Target, the ribosomal silencing factor RsfS from Deferribacterales: MAEDTLLKDIVQFLDDKKAEHIEIYKIAEKSSLADYLVIATANSNTHANSLADFILHELKGKKIEPQGLDGYRVSKWICIDFGYILLNIMCEDERNYYNLESIWGGCTKIDASQFIEAPQKQN

Starting binder, a nanobody: QVQLVESGGGLVQAGGSLRLSCAASGSISSILKRGWYRQAPGKQRELVAAILKNGILDYADSVKGRFTISRDNAKNTVYLQMNSLKPGDTAVYYCNLEEEDGDERLSYWGQGTQVTVSS

A model of the two together, with the target as the first chain:
Amino acid sequence: MAEDTLLKDIVQFLDDKKAEHIEIYKIAEKSSLADYLVIATANSNTHANSLADFILHELKGKKIEPQGLDGYRVSKWICIDFGYILLNIMCEDERNYYNLESIWGGCTKIDASQFIEAPQKQN
Amino acid sequence: QVQLVESGGGLVQAGGSLRLSCAASGSISSILKRGWYRQAPGKQRELVAAILKNGILDYADSVKGRFTISRDNAKNTVYLQMNSLKPGDTAVYYCNLEEEDGDERLSYWGQGTQVTVSS
Repeated sequence: MAEDTLLKDIVQFLDDKKAEHIEIYKIAEKSSLADYLVIATANSNTHANSLADFILHELKGKKIEPQGLDGYRVSKWICIDFGYILLNIMCEDERNYYNLESIWGGCTKIDASQFIEAPQKQN
Repeated sequence: QVQLVESGGGLVQAGGSLRLSCAASGSISSILKRGWYRQAPGKQRELVAAILKNGILDYADSVKGRFTISRDNAKNTVYLQMNSLKPGDTAVYYCNLEEEDGDERLSYWGQGTQVTVSS
């Protein structure tokens, strides 16, 4: 899968399952952890786990497995390591408390909306 | 029941180096953050450096380029390498560990170790 395709898939999956405040940072200039950091807000532990479950399941169907998985089913902060993409699913209180934006605010931020197809209108 | 044991503090000349260690023991559920804070007399405790979940690093601007935080997971220990020390780095340095246990965020602190930088 092309690099842009995986980032697009992750962001689309997050949006499809109603994650909020999806932010993407290009972090390669400041860190060897990954090229991209993706942060999304879940409204509960249950929602965070559902987001993770969905993303892991869909990507497994595309033969993409994570290199690391932390906090799954036990934390308000789930981190999924896809190699060059580091996905963080956080409940709002954890996201606000650790304020990851302050760490990465000097990095280039990618507008997540460019990866999200507009929802179809249904009446 | 997490206990943190700090070591490595002391007196050093300006321009010198020290390495602090913080070993954690006890039952730990899910580590959110490990790091170092410092407090000089008459000042508020401030973050120096931290390793957040999944290796994310956070440094105070005043120490970037001079201090390096690292960890040894086999020994359950974090280190703070402090180079190019300045008199303004003089403080009590506290080890901190934050864990998540269910819905609770729990914070643990060491007893502190004195670092004194002479001019």

The site spanned the target's strands (D70, W77, C79, L86), helices (E94, Y97, Y98, I103) and loops (L33, V74 to K76, W104). Numbering runs sequentially along each chain, without an antibody scheme. All structures and outcomes were computed, and no affinity was measured.

## Mutant 1

Swapping N to F at position 54, D to N at 58 and D to G at 103 was predicted to tighten binding. In CDR2, N54 had touched only target C79, whereas the larger, greasier phenylalanine covered G68 to D70, C79 to D81 and L86. Binder K53 also gained a salt bridge to target D70. The added packing probably helped, though no swap was isolated. This mutant became the parent sequence.

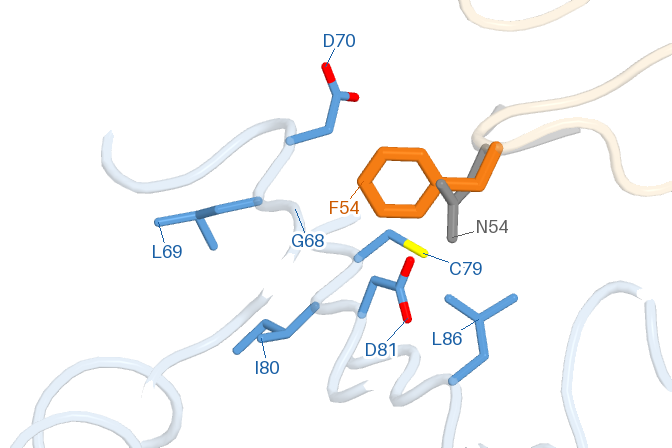
N to F at 54 beside target D70, C79 and L86, with the old side chain gray, the new orange and target residues blue. Throughout, dashed lines are the polar contacts of just the one model drawn; the text follows the consensus of the predictions, so the two can differ.

## Mutant 2

For L to N at position 32, K to A at 53 and E to K at 98, the computed takeaway was much poorer binding. No reliable pose emerged. Alanine could not pair with target D70, and lysine may have disrupted the hydrogen bonds from position 98 to target Y97 and Y98.

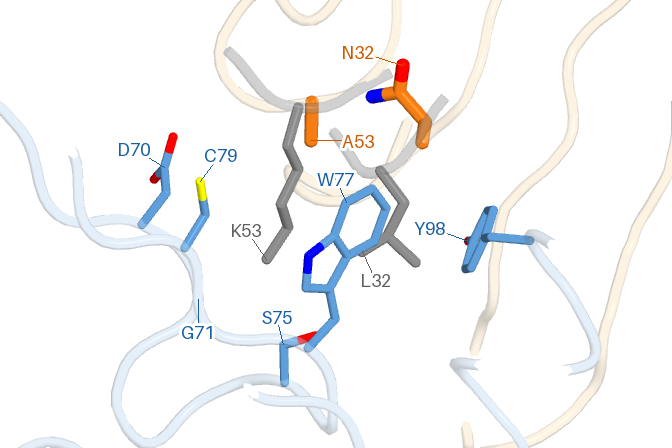
K to A at 53 and L to N at 32, with target D70, W77 and Y98.

## Mutant 3

After L to N at position 32, F to Y at 54 and R to L at 105, the modelled grip roughly matched the parent's. N32 hydrogen-bonded to target Y98, and Y54 to the backbone of target L69. Losing the salt bridge from 105 to target E94 may have offset these gains. The parent sequence stayed.

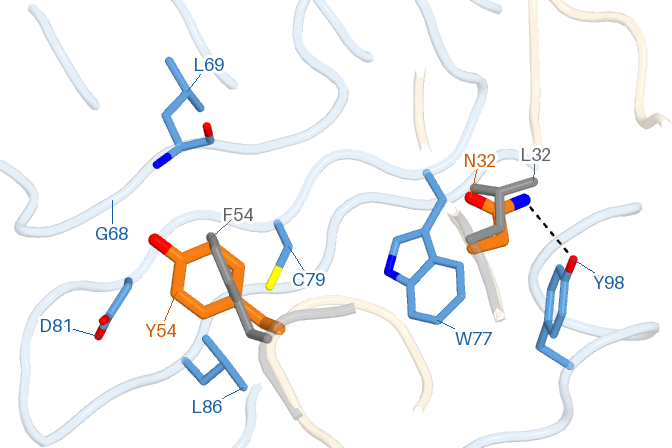
F to Y at 54 and L to N at 32, with target L69, W77 and Y98.

## Mutant 4

K to E at position 53 with G to H at 103 was a large predicted loss for binding. The complex could not be modelled confidently. Glutamate replaced the partner of target D70 with a like charge, a plausible source of repulsion, though histidine's bulk may also have mattered.

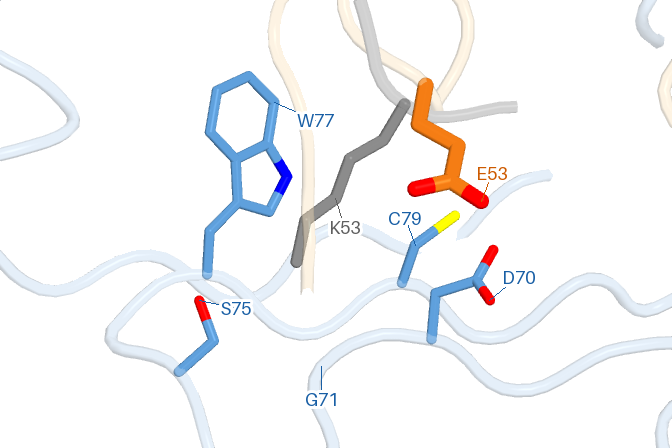
K to E at 53, with target D70 and W77.

## Mutant 5

K to L at position 33 and F to L at 54 produced essentially unaltered predicted binding. Binder L33 still rested on target Y98, and L54 kept most of the strand contacts, suggesting that nonpolar bulk mattered more than a ring. Neither swap was kept.

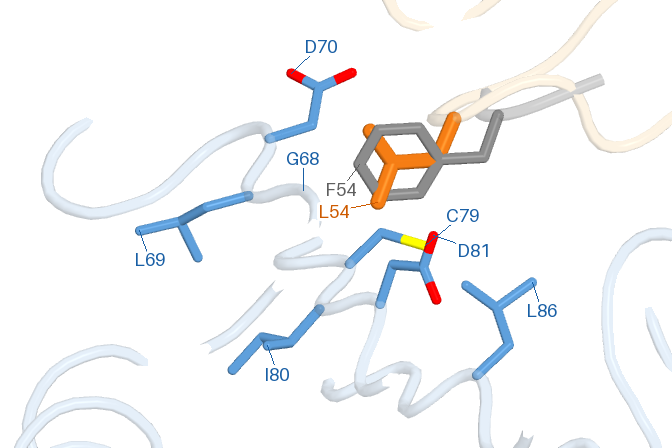
F to L at 54, with target G68, C79 and L86.

## Mutant 6

The mutant with L to V at position 52, K to H at 53 and E to K at 98 was expected to bind far less tightly. Its placement was uncertain. Shorter valine may have missed target W77 and Y98, while mostly neutral histidine was a poor substitute opposite target D70.

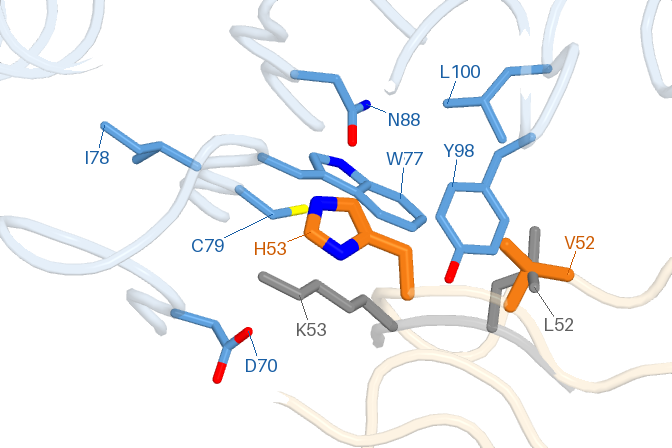
K to H at 53 and L to V at 52, laid onto the parent's pose beside target D70, W77 and Y98.

## Mutant 7

With L to A at position 52, K to G at 53 and F to Y at 54, predicted binding deteriorated sharply. No dependable pose was found. Y54 had been tolerated in mutant 3, so stripping the two side chains that lay against target W77 seemed the likelier cause.

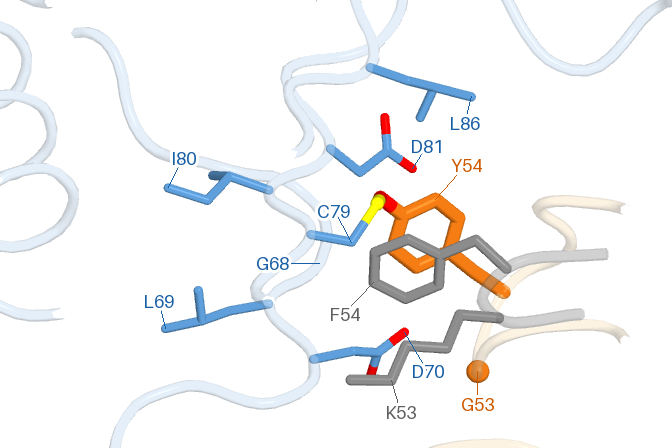
F to Y at 54 and K to G at 53, with target D70, C79 and L86.

## Mutant 8

After S to D at position 30 and I to R at 56, the computed hold was much looser. The binder had no convincing pose. Aspartate would have sat near acidic target D70, and arginine would have brought charge to the greasy patch of target L33, L86 and W104.

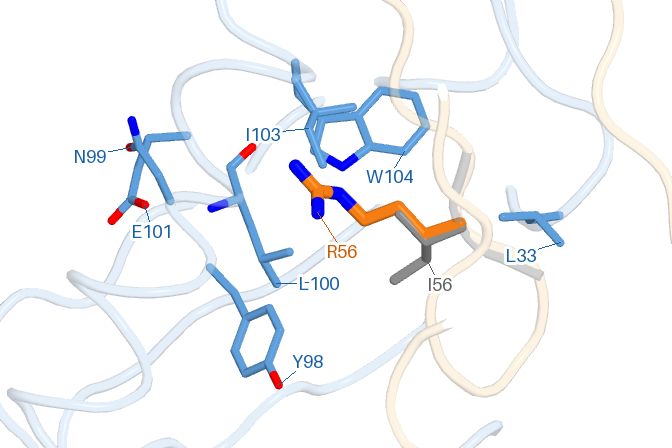
I to R at 56, laid onto the parent's pose beside target L33 and W104.

## Mutant 9

L to N at position 32 with E to D at 99 was a predicted gain for binding. In CDR1, leucine had only packed against target Y98; asparagine added a hydrogen bond to it and reached target W77. Binder S30 gained a hydrogen bond to target D70. Position 99 made no lasting contact before or after, but an indirect contribution remained possible. This became the parent sequence.

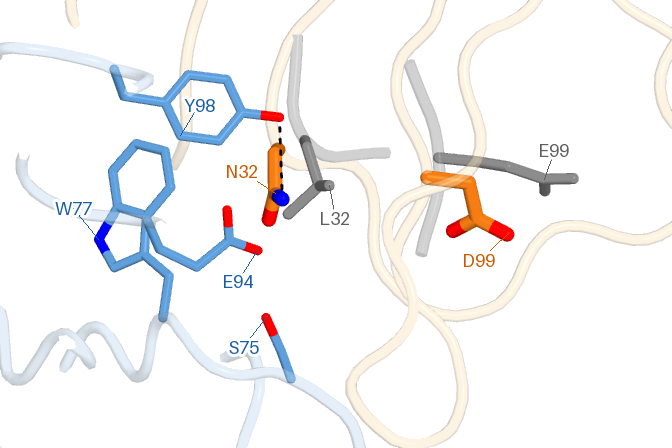
L to N at 32 and E to D at 99, with target W77 and Y98.

## Mutant 10

S to T at position 30, G to L at 55 and I to L at 56 produced far weaker predicted binding. T30 lost the hydrogen bond to target D70. L55 settled on target L33 and L86, while binder residues 54 and 56 both lost L86, as though crowded out.

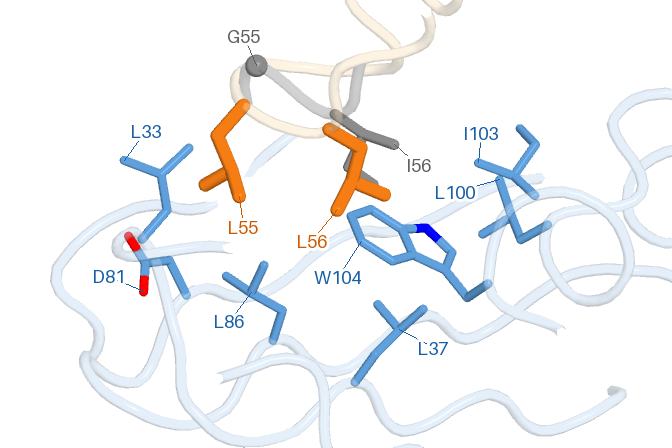
I to L at 56 and G to L at 55, with target L33, L86 and W104.

## Mutant 11

The mutant carrying S to N at position 30 and E to P at 98 was expected to bind much less tightly. No trustworthy pose resulted. Proline could not reproduce glutamate's hydrogen bonds to target Y97 and Y98, and may have distorted the base of CDR3.

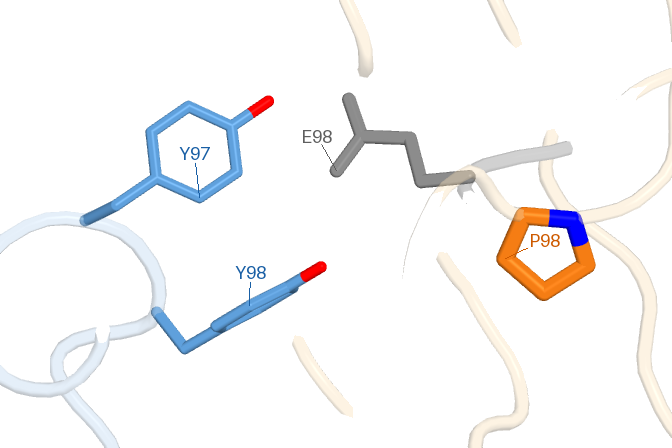
E to P at 98, with target Y97 and Y98.

## Mutant 12

For L to E at position 52 and G to A at 55, the takeaway was a steep fall in predicted binding. The pose was unresolved. Glutamate probably suited the aromatic surface of target W77 and Y98 poorly, though alanine may also have strained CDR2.

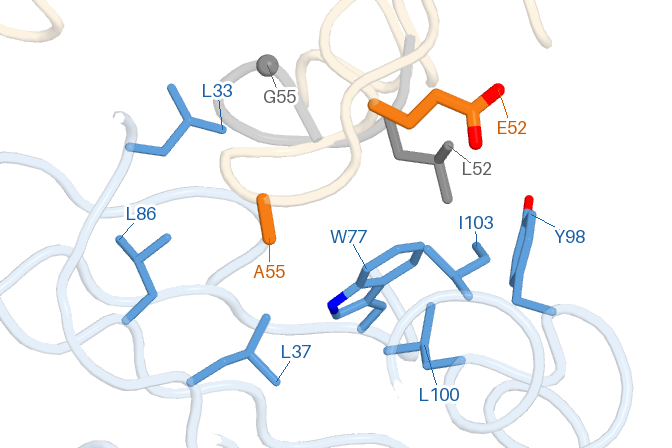
L to E at 52 and G to A at 55, with target L33, W77 and Y98.

## Mutant 13

After K to M at position 33 and R to F at 105, the modelled grip was looser. M33 still lay against target Y98. F105 gave up the salt bridge to target E94 and only grazed Y97, where leucine in mutant 3 had still packed.

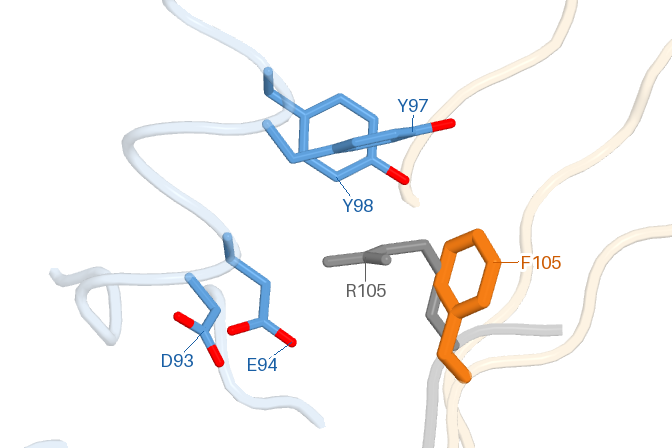
R to F at 105, with target E94, Y97 and Y98.

## Mutant 14

S to P at position 30, K to S at 53 and F to M at 54 amounted to a predicted loss. M54 kept most strand contacts, but P30 let go of target D70 and S53 offered it only a hydrogen bond. Binder N32 also lost target W77 and Y98.

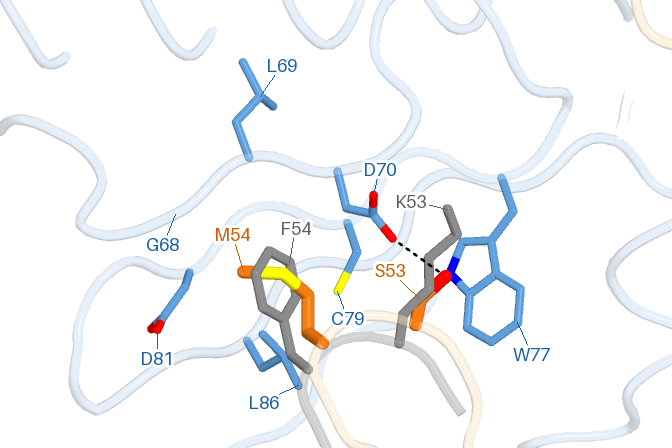
F to M at 54 and K to S at 53, with target D70, W77 and C79.

## Mutant 15

S to T at position 29 and G to L at 102 left computed binding about unchanged. T29 packed more fully on target V74. Position 102 bonded to V74 backbone to backbone, which leucine did as glycine had. The parent sequence stayed.

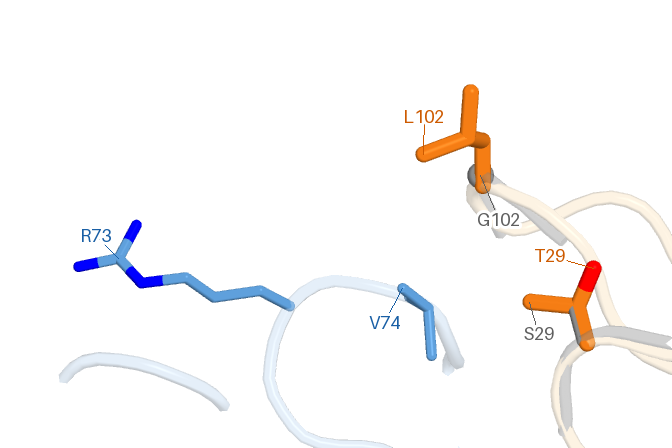
G to L at 102 and S to T at 29, with target R73 and V74.

## Mutant 16

The mutant with N to D at position 32, G to P at 55 and I to L at 56 was expected to bind about as well as the parent sequence. D32 kept the hydrogen bond to target Y98, despite nearby acidic E94. P55 packed on target D81 and L86, and L56 on C79 and W104, perhaps compensating for the lost salt bridge from binder K53 to target D70. The swaps were not kept.

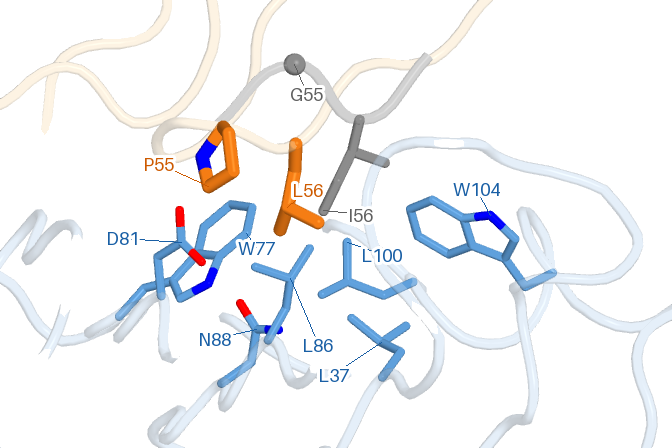
I to L at 56 and G to P at 55, with target D81, L86 and W104.

## Mutant 17

With S to R at position 30 and E to L at 98, predicted binding deteriorated. R30 formed a salt bridge with target D70. L98 still packed on target Y97 and Y98 but could not hydrogen-bond to them, which may have outweighed the new charge pair.

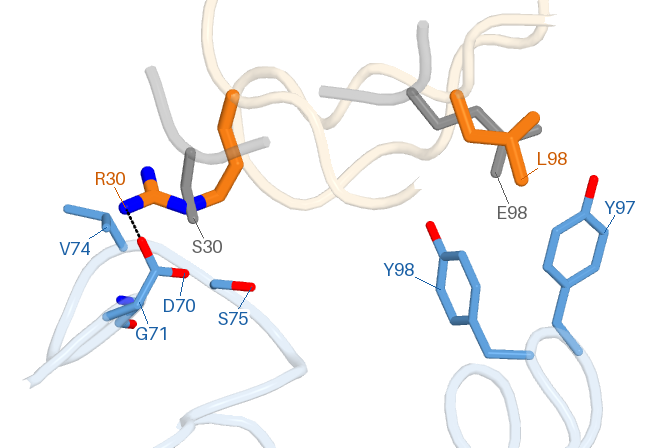
S to R at 30 and E to L at 98, with target D70, Y97 and Y98.

## What the predictions favored

Mutant 9 was best overall, with a confidently modelled interface and far better predicted binding than the start. It carried N32, F54, N58, D99 and G103.

Final binder: QVQLVESGGGLVQAGGSLRLSCAASGSISSINKRGWYRQAPGKQRELVAAILKFGILNYADSVKGRFTISRDNAKNTVYLQMNSLKPGDTAVYYCNLEDEDGGERLSYWGQGTQVTVSS

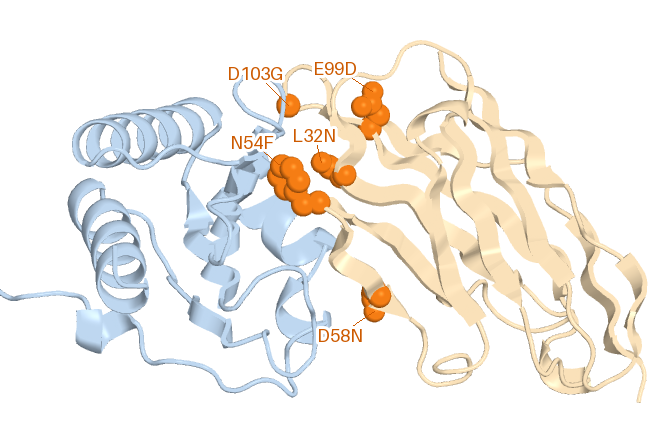
The final complex, with the target pale blue, the binder pale orange and side chains differing from the start as orange spheres.

Swaps always came in groups, so these preferences are inferences. The predictions favored a CDR2 with leucine at 52 against target W77 and Y98, lysine at 53 facing target D70, a bulky hydrophobic residue at 54 over target C79 and L86, and isoleucine or perhaps leucine at 56 against target W104.

Around this core, they favored hydrogen bonding from binder S30 to target D70, N32 to target Y98, and E98 to target Y97 and Y98. Arginine at 105 paired with target E94, although one mutant held level without it.

Every mutant that replaced binder S30, L52, K53 or E98 fared worse. The changes most worth avoiding were acids facing target D70, charges at 52 or 56, and the loss of hydrogen bonding at 98.